# Editing a minibinder against an Arboricoccus pini polyketide cyclase family protein

The starting design is a 65-residue, three-helix minibinder that lies against a polyketide cyclase/dehydrase and lipid transport protein from Arboricoccus pini.

Target sequence: MPRKLALGLMAAAFTFAMAAEADAADVRKRREYGSTPEQAWAVIKDFCSISTWHPGIKSCELSTKDGATVRTLTTQDGAKFVEQLVSADDKTTTLTYKILESPLPVQNYVSSIKVGWDDDGCEVVWTSKFDPKGASEADAIKAVTDVYTAGLKGLTRVLKQT

Starting binder: MTKEEFKKELDELFKAFVKEMEKNGEFTEETIEEAYELYKKYLKENGLPPLSYFFFIVQLAMFAD

Folding the sequences together gives this model.
Amino acid sequence: MPRKLALGLMAAAFTFAMAAEADAADVRKRREYGSTPEQAWAVIKDFCSISTWHPGIKSCELSTKDGATVRTLTTQDGAKFVEQLVSADDKTTTLTYKILESPLPVQNYVSSIKVGWDDDGCEVVWTSKFDPKGASEADAIKAVTDVYTAGLKGLTRVLKQT
Amino acid sequence: MTKEEFKKELDELFKAFVKEMEKNGEFTEETIEEAYELYKKYLKENGLPPLSYFFFIVQLAMFAD
Repeated sequence: MPRKLALGLMAAAFTFAMAAEADAADVRKRREYGSTPEQAWAVIKDFCSISTWHPGIKSCELSTKDGATVRTLTTQDGAKFVEQLVSADDKTTTLTYKILESPLPVQNYVSSIKVGWDDDGCEVVWTSKFDPKGASEADAIKAVTDVYTAGLKGLTRVLKQT
Repeated sequence: MTKEEFKKELDELFKAFVKEMEKNGEFTEETIEEAYELYKKYLKENGLPPLSYFFFIVQLAMFAD
């Protein structure tokens, strides 16, 4: 690795912030694909498929906790996202889940991924509501937004681009 | 420099970094791990906390073509 490129790098997403009392943060990201809504929903409703399309996720394992489906996502460096399935609704083509444990600077995190129609293909909308944890609201929003942006870009590995 | 200005500069540097890696054929798992080790060393020497490897990968993926 060229040393001049390494010297140019600086930390972006990991900053100290004093927590301030604020309303819950929201994130919403959207991307269009050439695949049909049915094709996109087949991918999204599979709770472990995220390991095939999200570039930050190495593997996924399902388990059951207190009657609920849980996925454990493992990153390339061994960090864990432990997430509980809330619902996978075929009528609205919406997957809803919550975080039990994660490296994201968030708490009280609930998220949905919704598939919809868009022109000749589909759209996928990834949303969440959460409180910041150990970071400013702005830094927590950026961390989640970046994860969604990378994931929606990575979905082109399994869905057609427009 | 403000936090916002710093973050914007870092985004531009990540974009340039990804393009340089692609140009040199250095965009492999081994070269990404080596880049991360240099990135961590640079930030530590400047008293800054580095991104975790997960977030580093997220940043690279956002800017890769």

Nothing here has been measured: all structures and binding outcomes are computed.

Helix 3 supplies most of the interface. Its Phe54 sits among the target's Gly56, Thr75, Phe81 and Val147. Nearby, binder Tyr53 rests on target Gln76 and Asp77, binder Phe55 on target Leu104 and Ala143, and binder Ile57 and Ala61 on target Pro55.

The binder's Val58, Gln59 and Met62 meet a target helix around Asp146, to which Gln59 hydrogen-bonds. Backbone near the binder's C-terminus bonds to target Lys153, while Lys7 in helix 1 forms a salt bridge with target Asp139.

## Glu20 to Asp

With Glu20 to Asp, the mutant is predicted to bind worse than the start. Neither side chain at this helix 1 position keeps contact with the target, though the pose shifts. Aspartate's lower helix propensity may contribute.

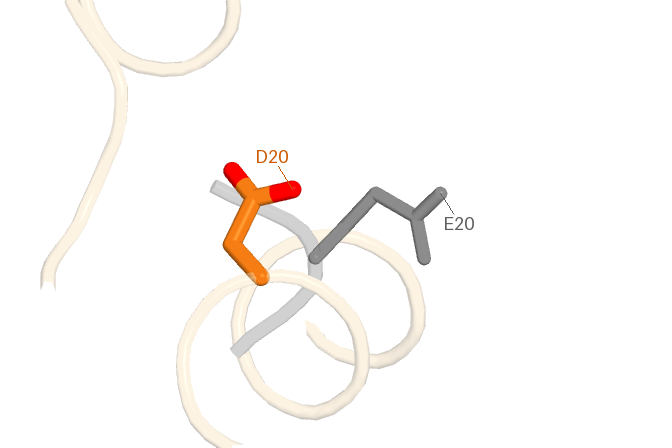
Glu20 to Asp, overlaid in the new pose, with the old side chain gray and the new orange; target residues, blue in close-ups, are too distant to appear. These views use one predicted model apiece and draw its polar contacts as dashes; some don't hold up in repeat predictions, and the text doesn't count them.

## Asn46 to Leu

Asn46 to Leu improves the modelled interface, and this mutant becomes the working design. The position, in helix 2, has no lasting target contact before or after. The pose shifts, and leucine may suit the helix better, but no direct contact explains the gain.

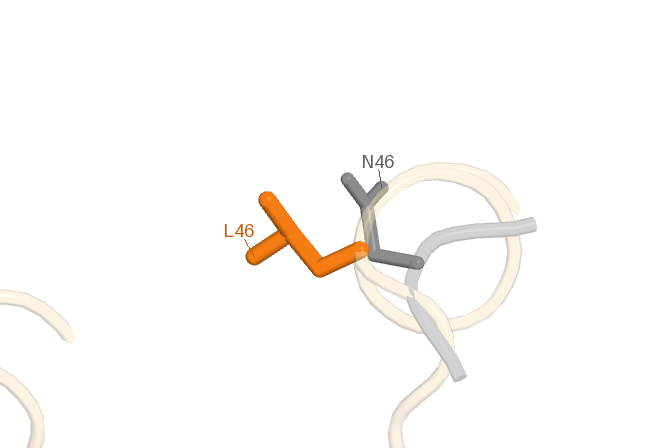
Asn46 to Leu, with no target residue near enough to draw.

## Lys7 to Arg, Phe54 to Leu, Phe63 to His

Together these edits make the modelled interaction far weaker. Leu54 still meets target Gly56, Thr75 and Phe81 but loses Val147, so an underfilled hydrophobic patch is a plausible cause. Binder position 7 has no steady partner in either the working design or the mutant, and position 63 only grazes target Lys153. Contacts gained in the shifted pose, including a salt bridge from binder Glu29 to target Lys58, do not compensate.

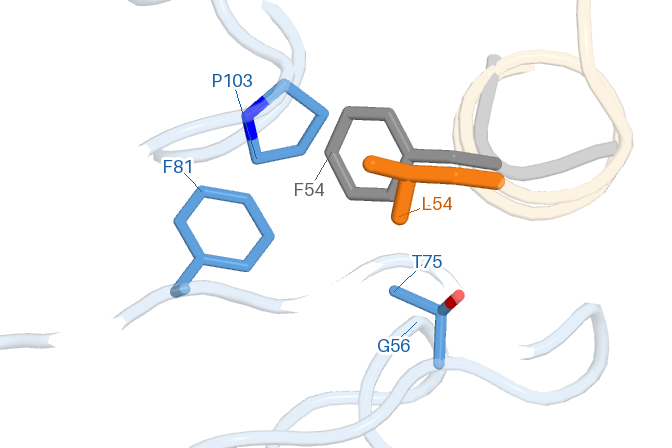
Phe54 to Leu, overlaid beside target Gly56, Thr75, Phe81 and Pro103.

## Glu20 to Asp, with Leu46 present

On the working design, Glu20 to Asp again weakens the modelled interaction. The residue stays off the interface, but as the pose moves, binder Ile57 loses target Gln76 and binder Met62 gains target Ala150. The effect appears indirect.

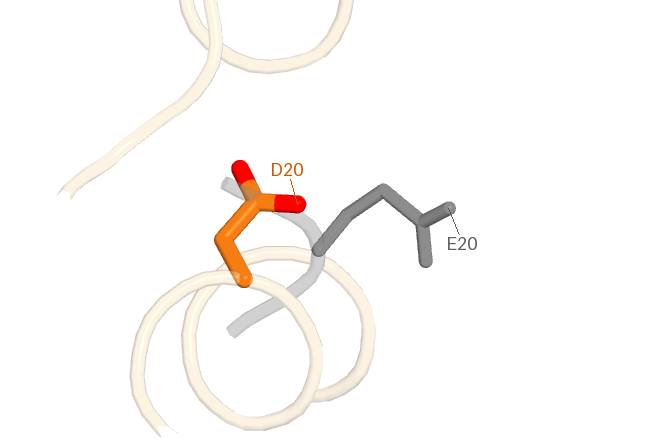
Glu20 to Asp, overlaid in the new pose, with no target residue in range.

## Phe55 to Met

Phe55 to Met leaves predicted binding about the same, so phenylalanine stays. The pose shifts, and the flexible methionine touches target Ala143 and Val147 in place of Leu104. This looks like an even trade of hydrophobic contacts.

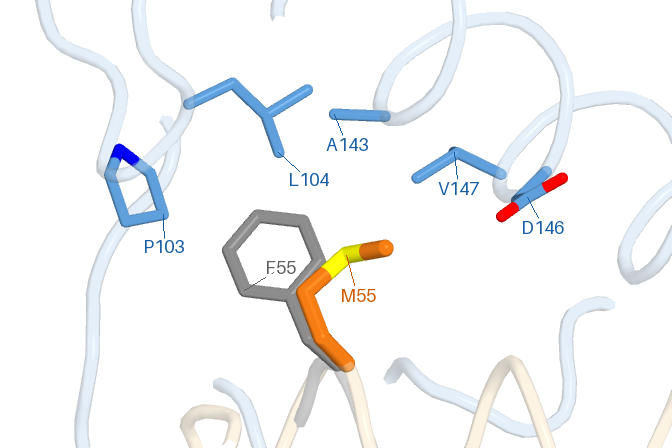
Phe55 to Met near target Pro103, Leu104, Ala143, Asp146 and Val147.

## Glu20 to Asp, Lys41 to Glu, Met62 to Asn

This mutant is predicted to bind better, and all three edits enter the working design. Where Met62 leaned on target Asp146 and Thr149, Asn62 keeps Thr149 and hydrogen-bonds to the target backbone at Asp146 and Ala150. Its own backbone bonds to target Lys153, and the shifted pose adds a bond from binder Tyr53's backbone to target Asp77.

Binder positions 20 and 41 make no steady contact, and Asp20 alone was unfavorable. The small amide at 62 is therefore the likeliest contributor, though it is not tested alone.

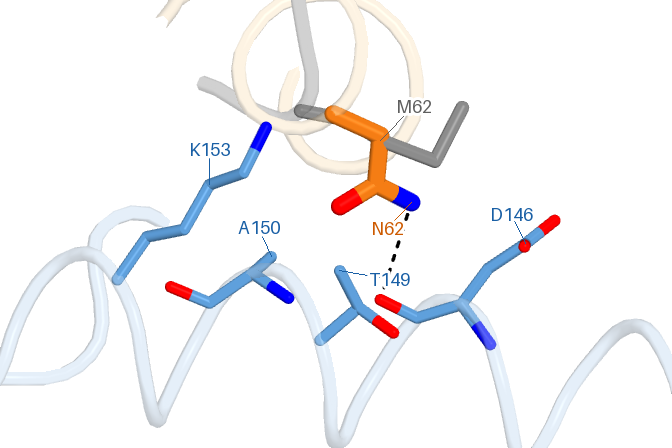
Met62 to Asn against target Asp146, Thr149, Ala150 and Lys153.

## Leu13 to Phe, Glu22 to Lys, Asn62 to Met

The modelled interface deteriorates with this combination. Restoring methionine removes the hydrogen bonds to the target backbone at Asp146 and Ala150, and binder Tyr53 loses its bond to target Asp77. That fits a useful role for Asn62, although the two helix 1 edits, both off the interface, could also matter.

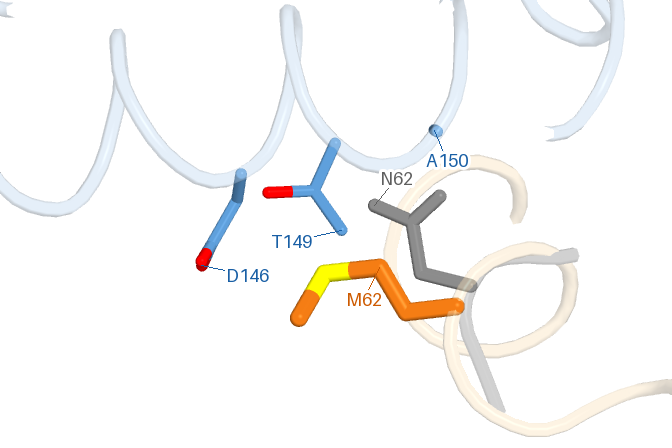
Asn62 to Met, overlaid beside target Asp146, Thr149 and Ala150.

## Phe54 to Ile, Val58 to Phe, Gln59 to Leu

Predicted binding is far worse after these helix 3 edits. The mutant cannot be placed reliably, so its contacts are unknown. It gives up the ring that meets target Phe81, adds bulk where valine lay against target Asp146 and Val147, and removes the amide that bonds to Asp146. Any of these could be responsible.

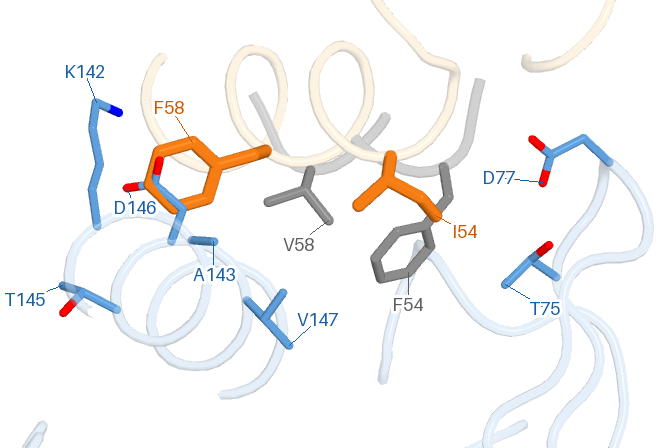
Phe54 to Ile and Val58 to Phe, laid onto the earlier pose near target Thr75, Asp77, Ala143, Asp146 and Val147.

## Met21 to Ile

Met21 to Ile makes the modelled interaction much weaker. Neither residue holds a target contact, and the small rearrangements elsewhere do not explain so large a drop. A beta-branched side chain might disturb helix 1 or its packing within the binder.

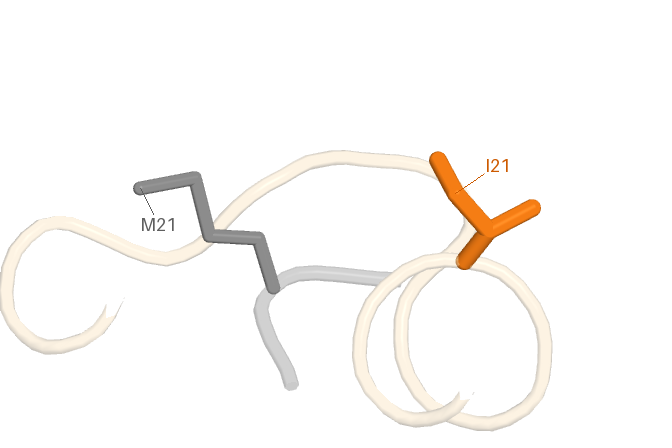
Met21 to Ile, overlaid in the new pose, with no target residue nearby.

## Val58 to Met

With Val58 to Met, the modelled interface deteriorates sharply. Valine touches target Asp146 and Val147, whereas methionine leaves Asp146 and extends to target His54 and Ala150. Binder Asn62 gains a hydrogen bond to target Asp146 but loses those to the target backbone, and binder Tyr53 loses its bond to target Asp77. The longer side chain probably disrupts the close seating of helix 3.

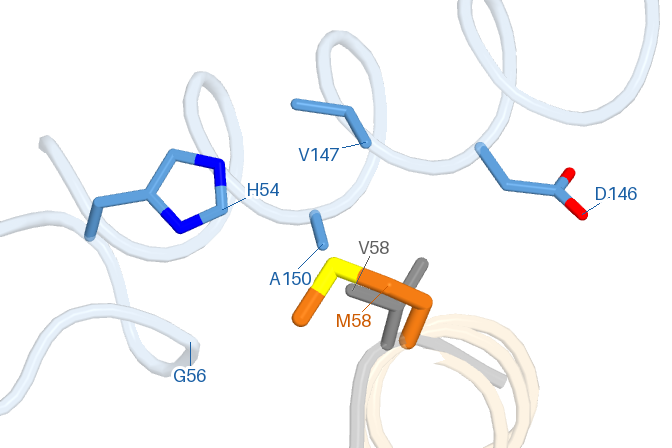
Val58 to Met among target His54, Gly56, Asp146, Val147 and Ala150.

## Glu29 to Asp, Tyr42 to Phe, Phe63 to His

The modelled interaction gets stronger, and this mutant becomes the working design. Positions 29 and 42 in helix 2 have no steady target partners, and His63 just brushes target Lys153, as phenylalanine did. Contact with target Ala150 passes from binder Ala61 to Asn62. These differences hardly explain the gain, and no single edit can be credited.

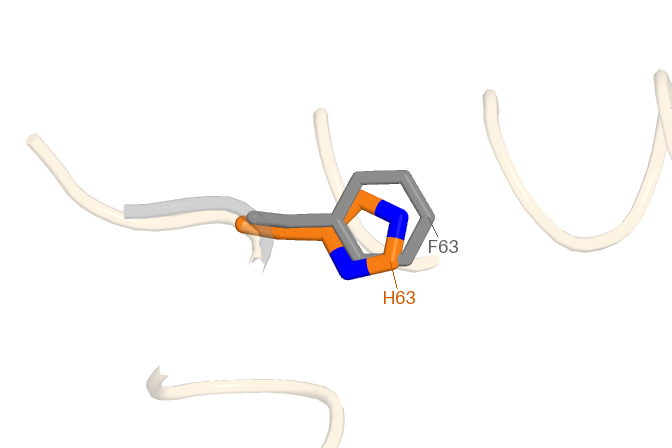
Phe63 to His, with no target residue close enough to show.

## Leu48 to Val, Phe55 to Met, Asn62 to Leu

This combination is predicted to bind about as well as the working design and is not kept. The loop residue at 48 stays off the target, while Met55 again swaps target Leu104 for Ala143 and Val147. Leu62 loses asparagine's hydrogen bonds but still covers target Asp146, Thr149 and Ala150 in a shifted pose. Nonpolar packing may therefore substitute for those bonds, at least alongside these other edits.

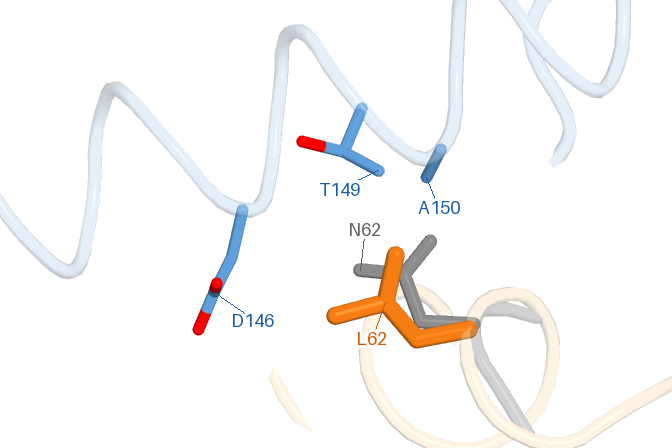
Asn62 to Leu, overlaid beside target Asp146, Thr149 and Ala150.

## Phe55 to Met, with Asn62 and His63 present

By itself, Phe55 to Met leaves the modelled interaction essentially unchanged, and the working design stands. The same move from target Leu104 to Ala143 and Val147 recurs, suggesting that either hydrophobic arrangement serves.

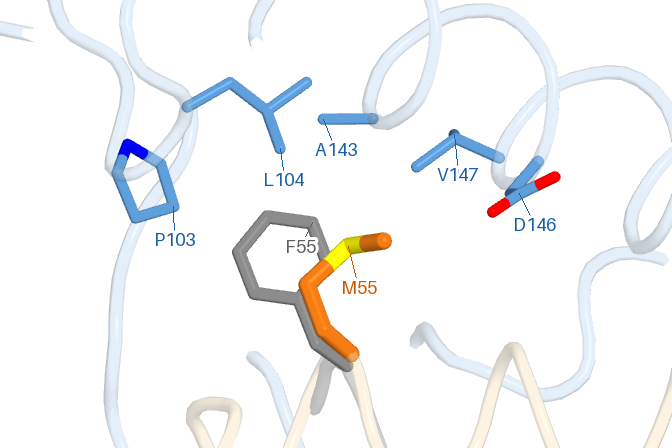
Phe55 to Met beside target Pro103, Leu104, Ala143, Asp146 and Val147.

## Met1 to Tyr, Tyr53 to Glu, Phe54 to Met

With these edits, the mutant is predicted to bind worse. Met54 misses target Val147, as leucine did. Glu53 stays against target Gln76 and Asp77 and adds a backbone hydrogen bond, but brings a negative charge near that aspartate. Either edit could account for the loss, while binder position 1 stays clear of the target.

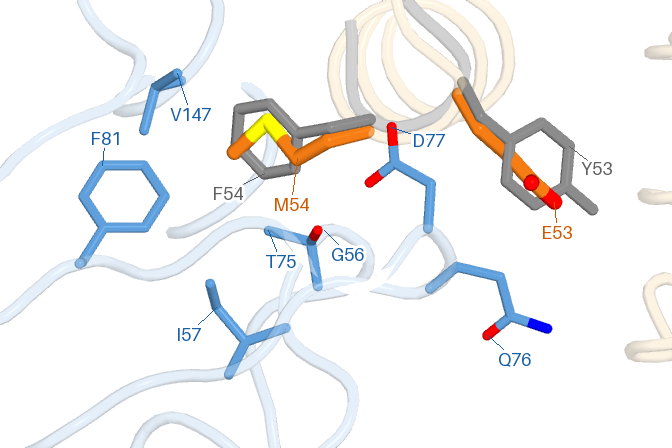
Phe54 to Met and Tyr53 to Glu near target Gly56, Thr75, Gln76, Asp77, Phe81 and Val147.

## Asp20 to Glu, Asn62 to Met, His63 to Phe

Restoring these starting residues weakens the modelled interaction. Contacts at binder positions 20 and 63 are unchanged, but Met62 loses both the bonds to the target backbone and the packing against target Ala150. Leu62 kept that packing without a net penalty, so losing both may be what matters.

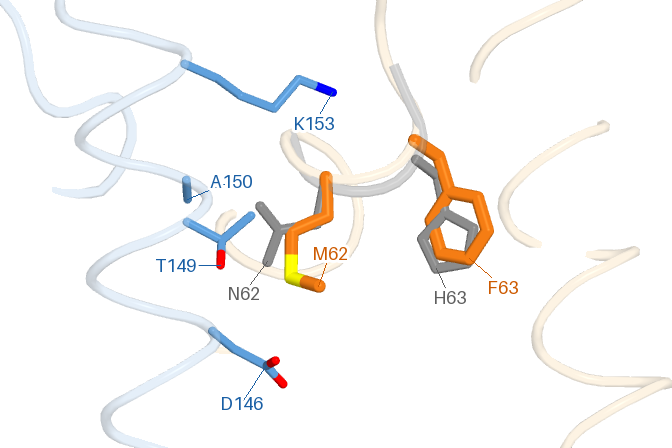
Asn62 to Met and His63 to Phe with target Asp146, Thr149, Ala150 and Lys153.

## Leu48 to Trp, Ser52 to Ala, Phe54 to Leu

This mutant is predicted to bind far worse, and no dependable pose emerges. Losing the Phe54 ring is again a suspect. However, bulky Trp48 or removal of Ser52, which lightly touched target Asp77, could also reshape the loop leading into helix 3.

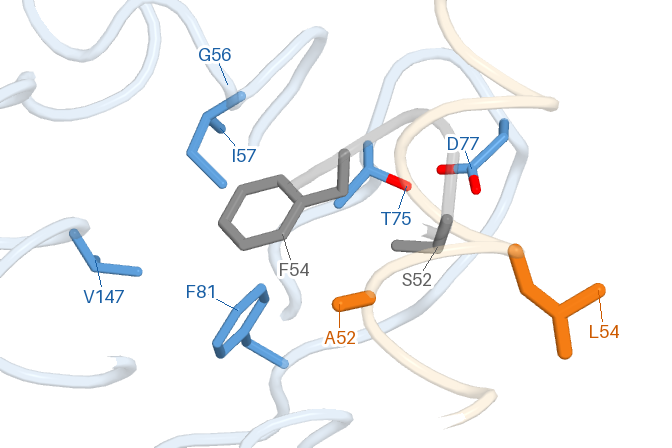
Phe54 to Leu and Ser52 to Ala, laid onto the earlier pose near target Gly56, Thr75, Asp77, Phe81 and Val147.

## What this target wants from a binder

The best design carries Glu20 to Asp, Glu29 to Asp, Lys41 to Glu, Tyr42 to Phe, Asn46 to Leu, Met62 to Asn and Phe63 to His. It is predicted to bind far better than the start, with a confidently modelled interface.

Final binder: MTKEEFKKELDELFKAFVKDMEKNGEFTDETIEEAYELYKEFLKELGLPPLSYFFFIVQLANHAD

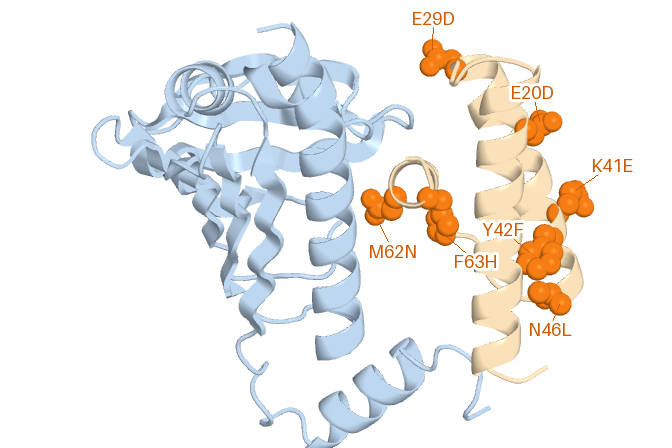
The final complex, with the target pale blue, the binder pale orange and side chains that differ from the start as orange spheres.

The predictions favor a closely seated helix 3, with phenylalanine at 54 spanning target Phe81 and Val147 and a compact valine at 58. At 62 they favor asparagine bonded to the target helix's backbone, with leucine a possible alternative. Position 55 accepts phenylalanine or methionine. The binder's Tyr53, Ile57, Gln59 and Ala61 complete the surface, along with backbone bonds to target Lys153, though none is tested alone.

The clearest edits to avoid are Val58 to Met and, away from the interface, Met21 to Ile. Every mutant lacking Phe54 is also predicted to bind worse, always with other edits present. Finally, a retained edit is not necessarily a helpful one: Asp20 arrives as part of a favorable group, yet weakens the modelled interaction whenever it is introduced alone.